The target is a Rap1a immunity protein domain-containing protein from Pseudomonadota.

Target sequence: MTKWTYARVLPPLLAAPFLCAMAPGDMSVAAFLARASSLERLGPLALATPQGNQLKGEVIAAGKRYKARIDADRKAGRRTTSCPPESGSLSPDEWLAHLRRYPVQVRKSVSVYSAFDALMKKRYPCPA

Starting minibinder sequence: QSRIERAYRRMFLYIIIQVFWYAYQFGDGDDDDDLERYFERQLRRMLSYMPEIRRSDDGDDVEEELEEEIEELAEELRARLRRRRRRR

Predicted starting complex, target first:
């Protein structure tokens, strides 16, 4: 309580770290799993909380970033990293299982975007 | 009950994942009203995809109560999303 409270009590510094931490697409697999687990008991009401909206924002940012990269590769004539169908789906169980395959000690170093990109490569490989 | 509770909790993640596919499909033309309509459709589809509630429920009253609560929740979520959009 006391030592980390000092870190919070000195806090015009907290504004700078919060601004950096609020960049969408930088959330780690570890953070996503922890927050998703803590929000599950709320069911759909989780979407009415700032924490649930943060997870939604991370997923939106990952999708937009992935689309932008696929579009840029196609425009440049480069081979895309994956070939998803026009209308795809992904279940929560499949997404969480994919994230949980990362060893626990690695999850802090893998972003949600990187995990999503890896899943798309695995699910939708391009023909050789 | 634990199957019903787990299905209810999973609706949050299902919605989040479906919002990803919307963002992937329509990212360049992103529109909060289109996202709101997509979100509403997904909530309604989740009501039809909850067979665990229907199988474990022998009483029509319990099923109707759950559907009413889910629809009230959907309206509350839409209202909160509209408030968030107006602040941005």
């Amino acid at each position: 309580m006391t030592k980390w409270t000092y870190a919070r009590v000195l806090p015009p510094l907290l504004a700078a770290p919060f601004l950096c931490a609020m960049a969408p697409g930088d959330m780690s697999v570890a953070a996503f799993l922890a927050r998703a687990s803590s929000l599950e008991r709320l069911g759909p009401l989780a979407l009415a909380t700032p924490q649930g909206n943060q997870l939604k924002g991370e997923v939106i940012a990952a999708g937009k970033r992935y689309k932008a990269r696929i579009d840029a590769d196609r425009k440049a004539g480069r081979r895309t990293t994956s070939c998803p169908p026009e209308s795809g789906s992904l279940s929560p169980d499949e997404w969480l299982a994919h994230l949980r395959r990362y060893p626990v000690q690695v999850r802090k170093s893998v972003s949600v975007y990187s995990a999503f990109d890896a899943l798309m490569k695995k699910r939708y490989p391009c023909p050789a | 009950q634990s199957r019903i509770e787990r299905a209810y909790r999973r609706m949050f993640l299902y919605i989040i994942i479906q919002v990803f596919w919307y963002a992937y499909q329509f990212g360049d033309g992103d529109d909060d009203d289109d996202l709101e309509r997509y979100f509403e459709r997904q909530l309604r589809r989740m009501l039809s995809y909850m067979p665990e509630i229907r199988r474990s429920d022998d009483g029509d009253d319990v099923e109707e109560e759950l559907e009413e609560e889910i629809e009230e929740l959907a309206e509350e979520l839409r209202a909160r999303l509209r408030r968030r959009r107006r602040r941005r």

All structures are computed, and every effect on binding reported here comes from a calculated interface score rather than an experiment.

## Candidate 1

Arg10→Asn + Leu81→Trp alters the binder's first and third helices. The starting design, which serves as the parent sequence, has no reliable placement on the target, so neither original residue has known partners. Predicted binding is essentially unchanged. Removing a positive charge and adding a large aromatic ring leaves the placement uncertain, and neither replacement is kept.

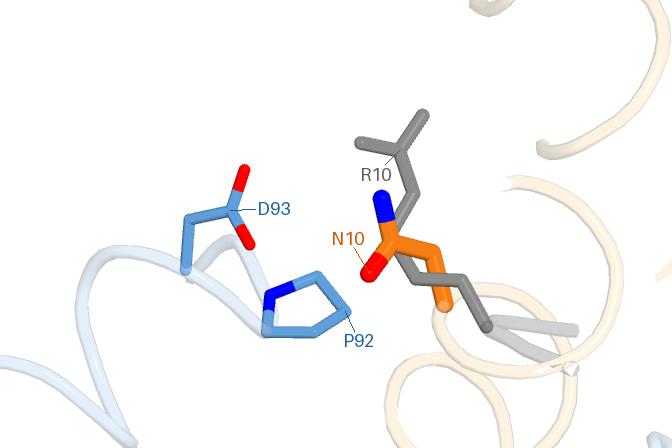
Arg10→Asn is shown with target Pro92 and Asp93; in the close-ups, the old side chain is gray, the new one orange and the target's residues blue. Each close-up shows one of several predicted models, with close polar atoms joined by dashes; the text counts only contacts that most of the models share.

## Candidate 2

Phe12→Glu exchanges an aromatic ring in the first helix, with no assignable contacts, for a carboxylate. The replacement is computed to be unfavorable. The complex remains poorly defined, but losing a hydrophobic surface and introducing a charge that is costly to bury could both contribute.

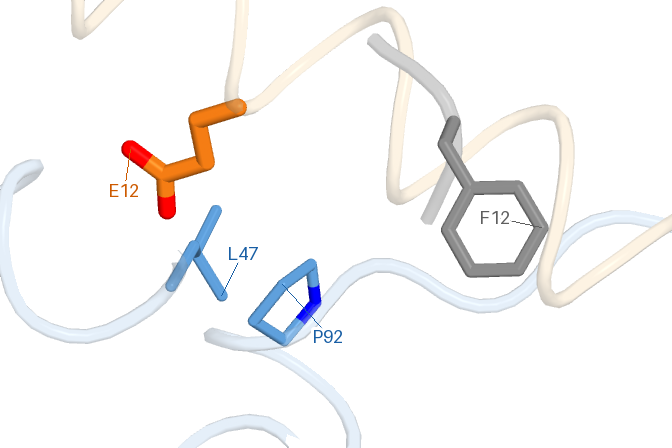
Phe12→Glu appears with target Leu47 and Pro92, the old binder superimposed on the new pose.

## Candidate 3

Ile16→Trp + Leu77→Val enlarges a side chain in the first helix and shortens one in the third, both without established partners. This candidate is predicted to bind more weakly. No dependable binding mode emerges to show whether the added bulk or the shortened side chain is responsible.

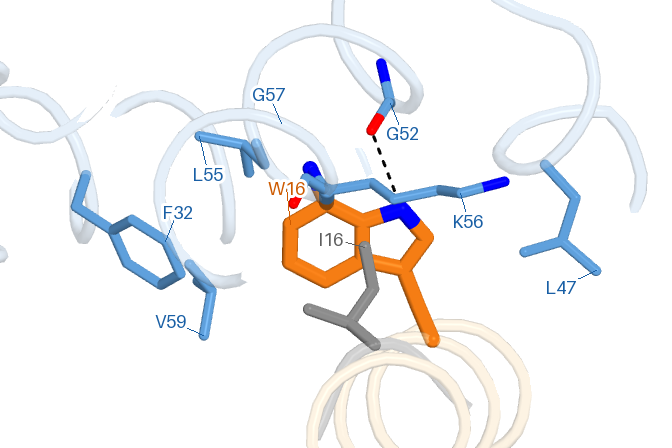
Ile16→Trp is shown among target residues including Phe32, Leu47, Leu55 and Val59.

## Candidate 4

Phe12→Trp + Phe20→Tyr modifies two first-helix rings whose contacts are unknown. The result is a predicted loss, again without a settled placement. Both replacements keep aromatic character while adding size and a polar group, which suggests that aromaticity alone is insufficient at one or both positions.

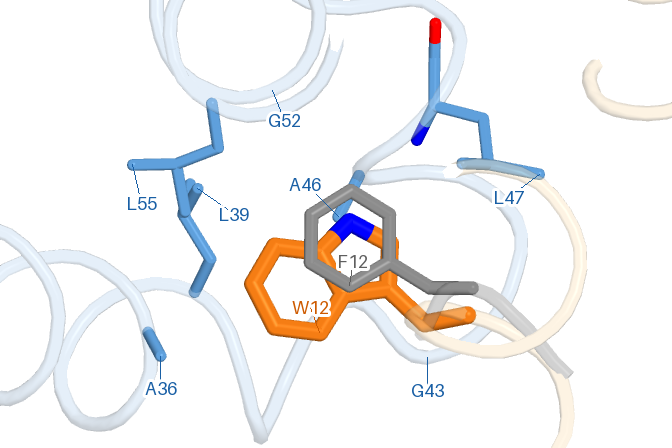
Phe12→Trp is shown with target residues including Ala36, Leu39, Gly43 and Leu47.

## Candidate 5

Ile17→Thr makes a first-helix side chain smaller and more polar while preserving its β-branching. The isoleucine has no defined partner. The score barely distinguishes this candidate from the parent sequence, which is retained. With neither one docked reliably, the tie says little about what the position needs.

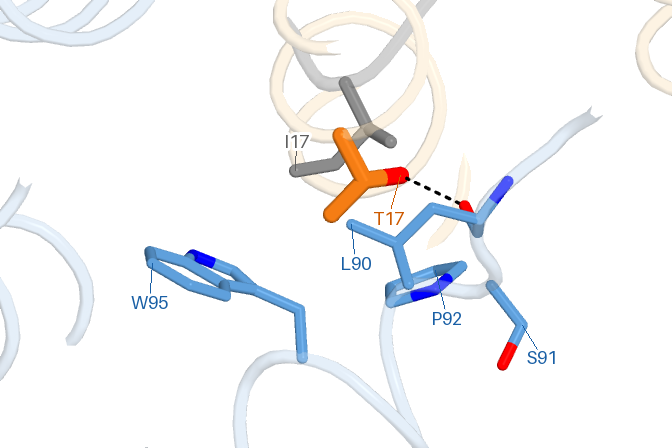
Ile17→Thr appears beside target Leu90, Ser91, Pro92 and Trp95.

## Candidate 6

Phe12→Ile + Leu73→Gln places a branched aliphatic group in the first helix and an amide in the third, at positions with unresolved contacts. The pair is predicted to weaken binding, and the placement stays uncertain. Isoleucine may substitute poorly for a flat ring, or glutamine may disturb packing between the binder's helices.

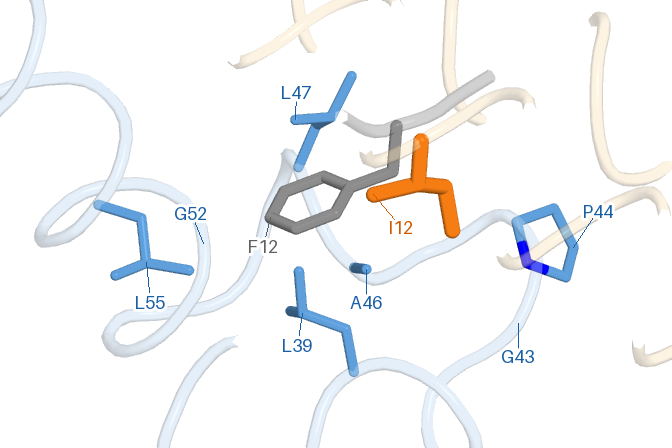
Phe12→Ile is shown with target residues including Leu39, Gly43, Pro44 and Leu47.

## Candidate 7

Phe12→Asn + Leu73→Met pairs a small polar residue with a flexible hydrophobic one, replacing the same two side chains of unknown contact. The candidate is inferior by the score and cannot be positioned reliably. Glutamate, tryptophan, isoleucine and asparagine at binder position 12 all accompany predicted losses. This suggests a preference for phenylalanine, although only glutamate is tested alone.

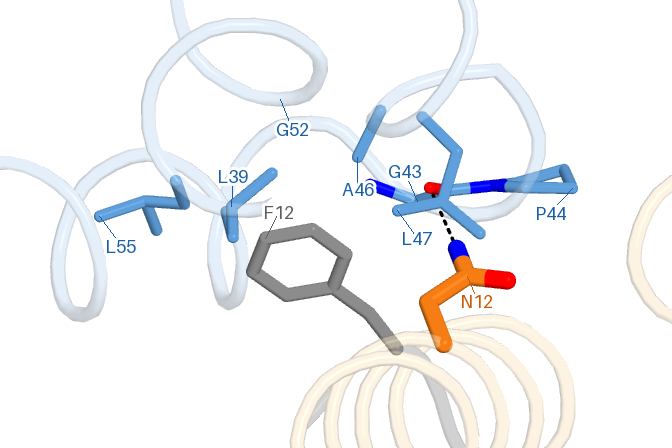
Phe12→Asn appears near target residues including Leu39, Gly43, Leu47 and Leu55.

## Candidate 8

Leu13→Phe + Val19→Met enlarges two hydrophobic residues in the first helix, neither with identifiable partners. The computed effect is neutral, and the starting design remains the parent sequence. The added nonpolar surface does not resolve how the binder sits on the target.

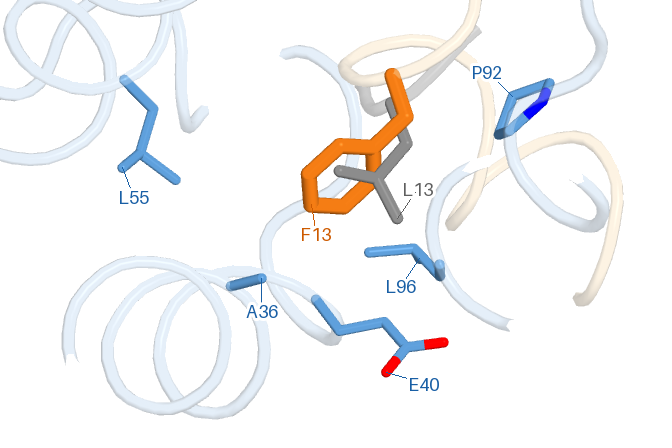
Leu13→Phe is shown with target Ala36, Glu40, Leu55, Pro92 and Leu96.

## Candidate 9

Ile16→Leu + Val19→Leu replaces two β-branched residues about one turn apart in the first helix, both with undetermined contacts. The candidate is predicted to bind more tightly and becomes the parent sequence.

The complex now has a well-defined arrangement. Binder Leu16 rests against target Phe32, Leu47, Leu55, Lys56 and Val59, while binder Leu19 meets target Lys56 and Ile60. Leucine favors helices more than isoleucine or valine does, and its shape may suit this largely nonpolar patch, including the hydrocarbon stem of the lysine. Earlier candidates carrying Trp16 or Met19 show no such gain, so size and hydrophobicity alone seem insufficient. Neither leucine can be credited separately.

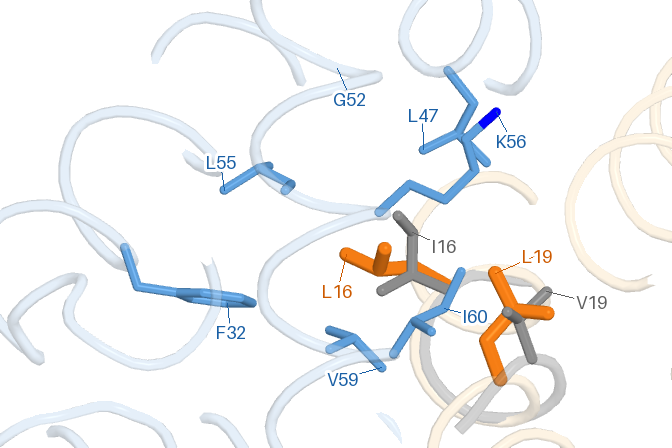
Ile16→Leu + Val19→Leu is shown against target residues including Phe32, Leu47, Leu55, Lys56, Val59 and Ile60.

## Candidate 10

Gln18→Asn + Leu19→Glu changes neighbors in the first helix. Gln18 only grazes the target loop at Gly88, Ser89 and Leu90, whereas Leu19 lies against target Lys56 and Ile60. The combination is computed to be unfavorable, and the defined binding mode disappears. Glutamate could in principle pair with the lysine, but it is a poor partner for isoleucine. Lost hydrophobic packing is a plausible cause, though asparagine's low helix propensity may also matter.

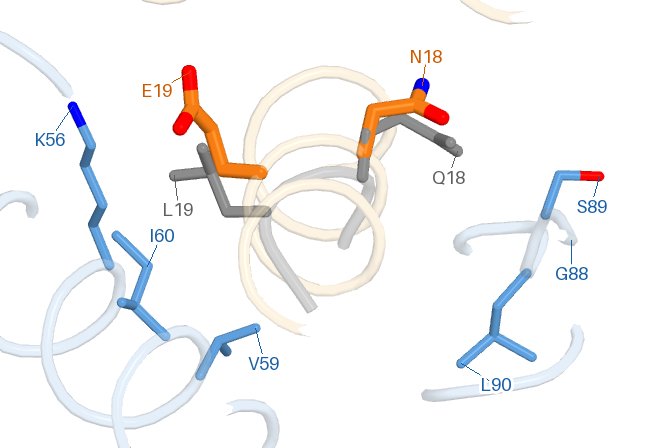
Gln18→Asn + Leu19→Glu appears with target Lys56, Val59, Ile60, Gly88, Ser89 and Leu90.

## Candidate 11

Ala23→Val + Arg85→Asn involves a first-helix alanine touching target Ile60 and Gly63 and a third-helix arginine in marginal contact with target Glu86. Predicted binding stays level, and the parent sequence stands.

Val23 keeps the alanine's partners and also reaches target Lys64, while Asn85 remains peripheral. Binder Arg9 loses its salt bridge to target Glu40, and binder Leu16 and Phe20 lose contact with target Leu47 and Ala62, respectively. The local gain may be offset by these shifts.

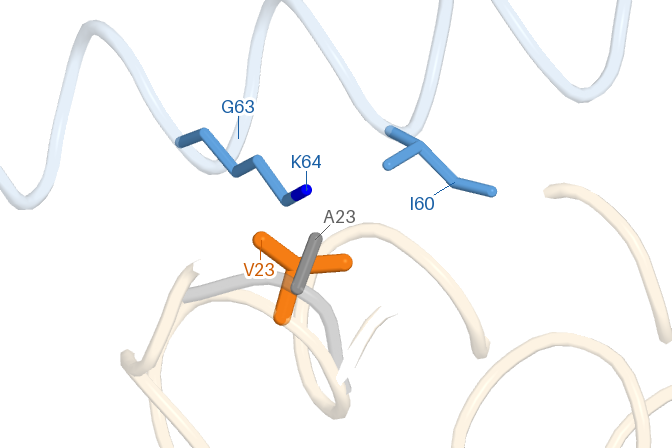
Ala23→Val is shown beside target Ile60, Gly63 and Lys64.

## Candidate 12

Arg9→Glu + Gln42→Leu reverses a charge in the first helix and adds a hydrophobic group to the second. Arg9 lies against target Glu40 and forms a salt bridge with it; Gln42 has no persistent target contact. The result is a large predicted gain, and both replacements enter the parent sequence.

Glu9 still touches target Glu40, now with like charges close together, and binder Glu5 is also near that carboxylate. Binder Gln1 gains packing and a hydrogen bond with the same target residue. Leu42 stays off the interface, while binder Tyr8 separates from target Pro44, and binder Phe20 from target Val59 and Trp95. These contacts do not explain so large a gain. Leucine might stabilize the binder's fold, but neither replacement is isolated.

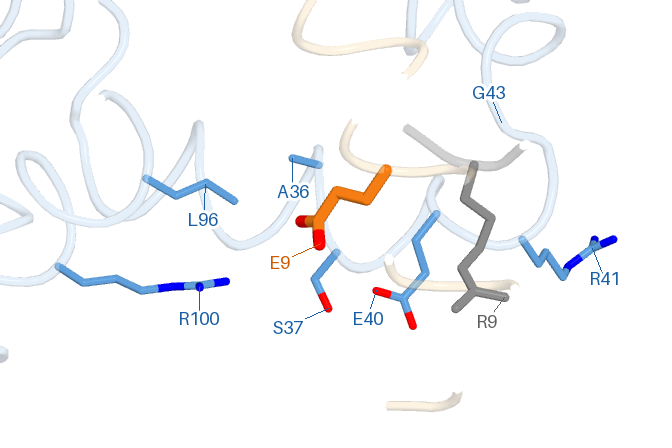
Arg9→Glu appears with target residues including Ser37, Glu40, Arg41 and Arg100.

## Candidate 13

Tyr14→Asn replaces a first-helix ring that rests on target Pro92 with a short amide. This single replacement is predicted to strengthen binding and is carried forward.

Asn14 maintains the proline contact. Binder Arg10 now lies against target Asp93, forming a salt bridge, and binder Glu67 reaches target Pro92. Binder Leu13 and Leu16 lose contact with target Trp95, as does binder Ile17 with target Ser91. The smaller side chain probably lets the binder settle differently around the proline, bringing the opposite charges together.

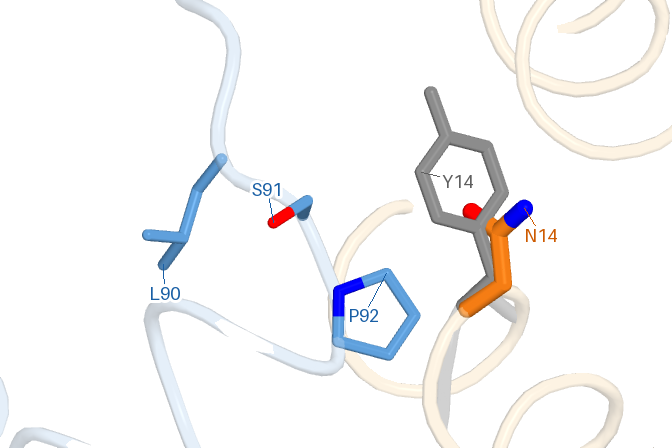
Tyr14→Asn is shown beside target Leu90, Ser91 and Pro92.

## Candidate 14

Asp57→Glu + Leu81→Ile makes conservative changes in a binder loop and the third helix, where neither residue consistently touches the target. The candidate is inferior to the parent sequence by the score.

Glu57 remains away from the target. Ile81 and binder Gln25 pack against target Glu86, and binder Asp32 gains a salt bridge to target Lys64. However, binder Asp28 approaches the like-charged target Asp71, and binder Arg10, Ile17 and Glu67 lose packing with target Asp93, Trp95 and Pro92, respectively. The new contacts apparently fail to compensate.

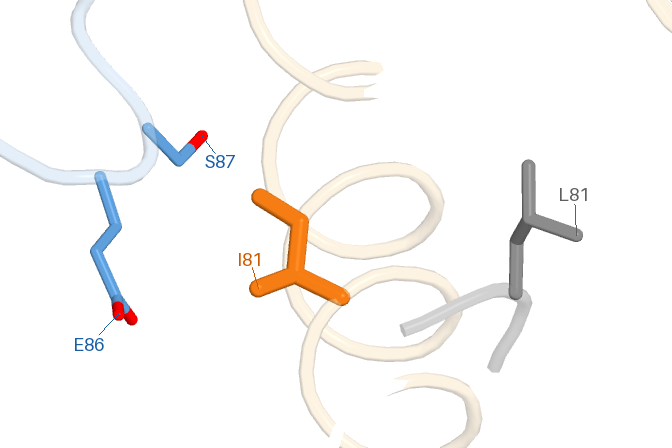
Leu81→Ile appears with target Glu86 and Ser87, the old binder superimposed on the new pose.

## Candidate 15

Gln25→Gly + Phe26→Leu alters the end of the first helix. Gln25 hydrogen-bonds to the backbone of target Glu86, and Phe26 brushes target Lys67. A predicted loss follows.

Neither new residue holds a target contact, and binder Glu67 leaves target Pro92, although binder Glu36 gains a salt bridge to target Lys56. The missing hydrogen bond and glycine's tendency to loosen helices are likely contributors, but their effect cannot be separated from that of Leu26.

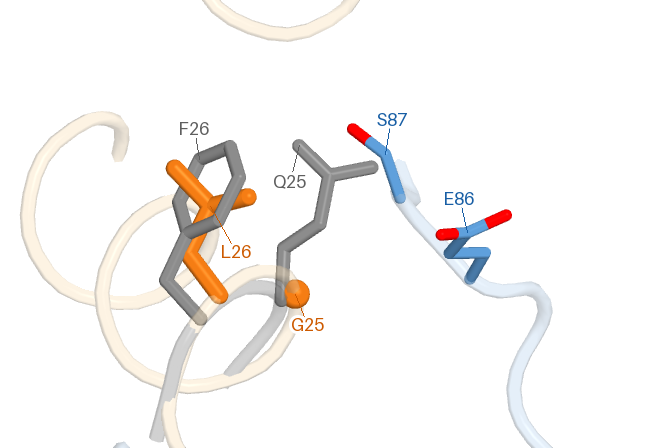
Gln25→Gly + Phe26→Leu is shown near target Glu86 and Ser87.

## Candidate 16

Ile4→Arg + Met46→Val changes a first-helix residue with no lasting target contact and a second-helix residue that touches target Pro44. There is no appreciable change in predicted binding, and neither replacement is adopted. Arg4 stays clear of the target, Val46 preserves the proline contact, and binder Gln25 adds packing against target Glu86. A shorter nonpolar side chain seems sufficient beside this proline.

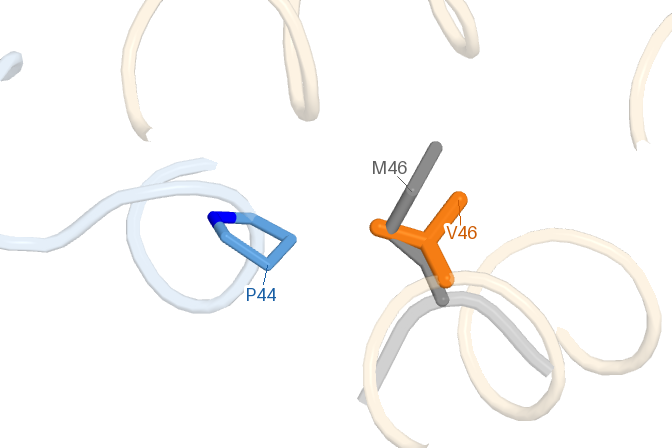
Met46→Val appears next to target Pro44.

## Candidate 17

Tyr8→Asn + Trp21→Tyr shrinks two aromatic residues in the first helix. Tyr8 lies against target Arg41 and Gly43, and Trp21 against target Gly88, Met120 and Tyr124. The candidate is predicted to bind far more weakly.

Asn8 retains only the glycine contact. Tyr21 lies along target Gly88, Ser89 and Leu90 and hydrogen-bonds to target Tyr124, but no longer reaches Met120. Binder Tyr24 gains contact with target Gly63 and a hydrogen bond to the backbone of target Pro85, while binder Gln1 and Glu5 lose packing with target Glu40, and binder Arg10 with target Asp93. New hydrogen bonds apparently cannot make up for the lost packing, though either replacement could dominate.

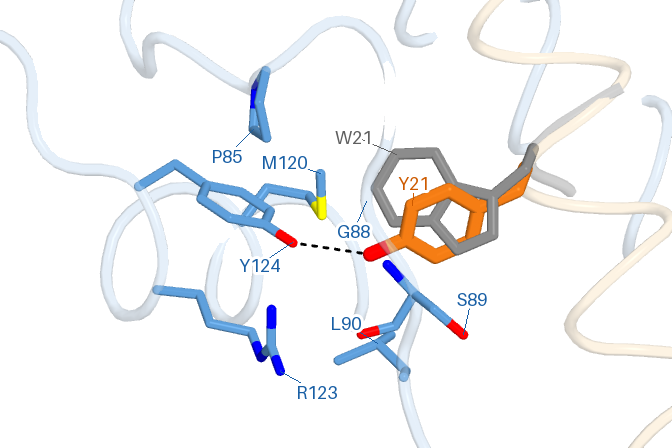
Trp21→Tyr is shown with target residues including Gly88, Ser89, Leu90, Met120 and Tyr124.

## Final design and target preferences

Candidate 13 is the best design overall, carrying Arg9→Glu + Tyr14→Asn + Ile16→Leu + Val19→Leu + Gln42→Leu. It is far superior to the starting design by the score and has a confidently modelled interface.

Final sequence: QSRIERAYERMFLNILIQLFWYAYQFGDGDDDDDLERYFERLLRRMLSYMPEIRRSDDGDDVEEELEEEIEELAEELRARLRRRRRRR

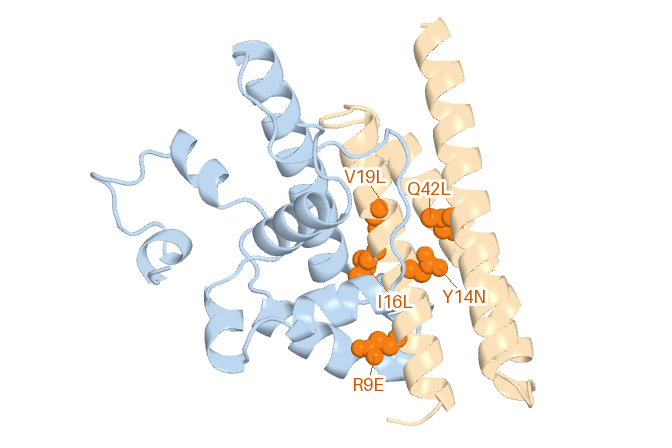
The whole final complex is shown with the target in pale blue, the binder in pale orange and side chains that differ from the start as orange spheres.

The predictions favor a hydrophobic face on the binder's first helix. Its center has Phe12 against target Ala36, Leu39, Gly43 and Leu47, and leucines at 16 and 19 covering the target patch that includes Phe32, Leu55, Val59 and Ile60. Binder Leu13 and Ile17 extend this face to target Pro92, and binder Phe20 reaches target Tyr66, Phe116 and Met120. The second helix adds nonpolar residues around target Pro44, with methionine or valine acceptable at binder position 46.

Toward the edges, the predictions favor keeping the binder's large aromatics Tyr8 and Trp21, a small amide rather than tyrosine at 14, and the polar links from binder Arg10 to target Asp93 and from binder Gln25 to the target Glu86 backbone. Glu9 and Leu42 are supported only as a pair.

The predictions argue against replacing binder Phe12 and, on evidence from paired replacements, against tryptophan at 16, a negative charge at 19, glycine at 25 and shrinking positions 8 and 21 together. They favor preserving the packed hydrophobic face over adding salt bridges or hydrogen bonds at its expense.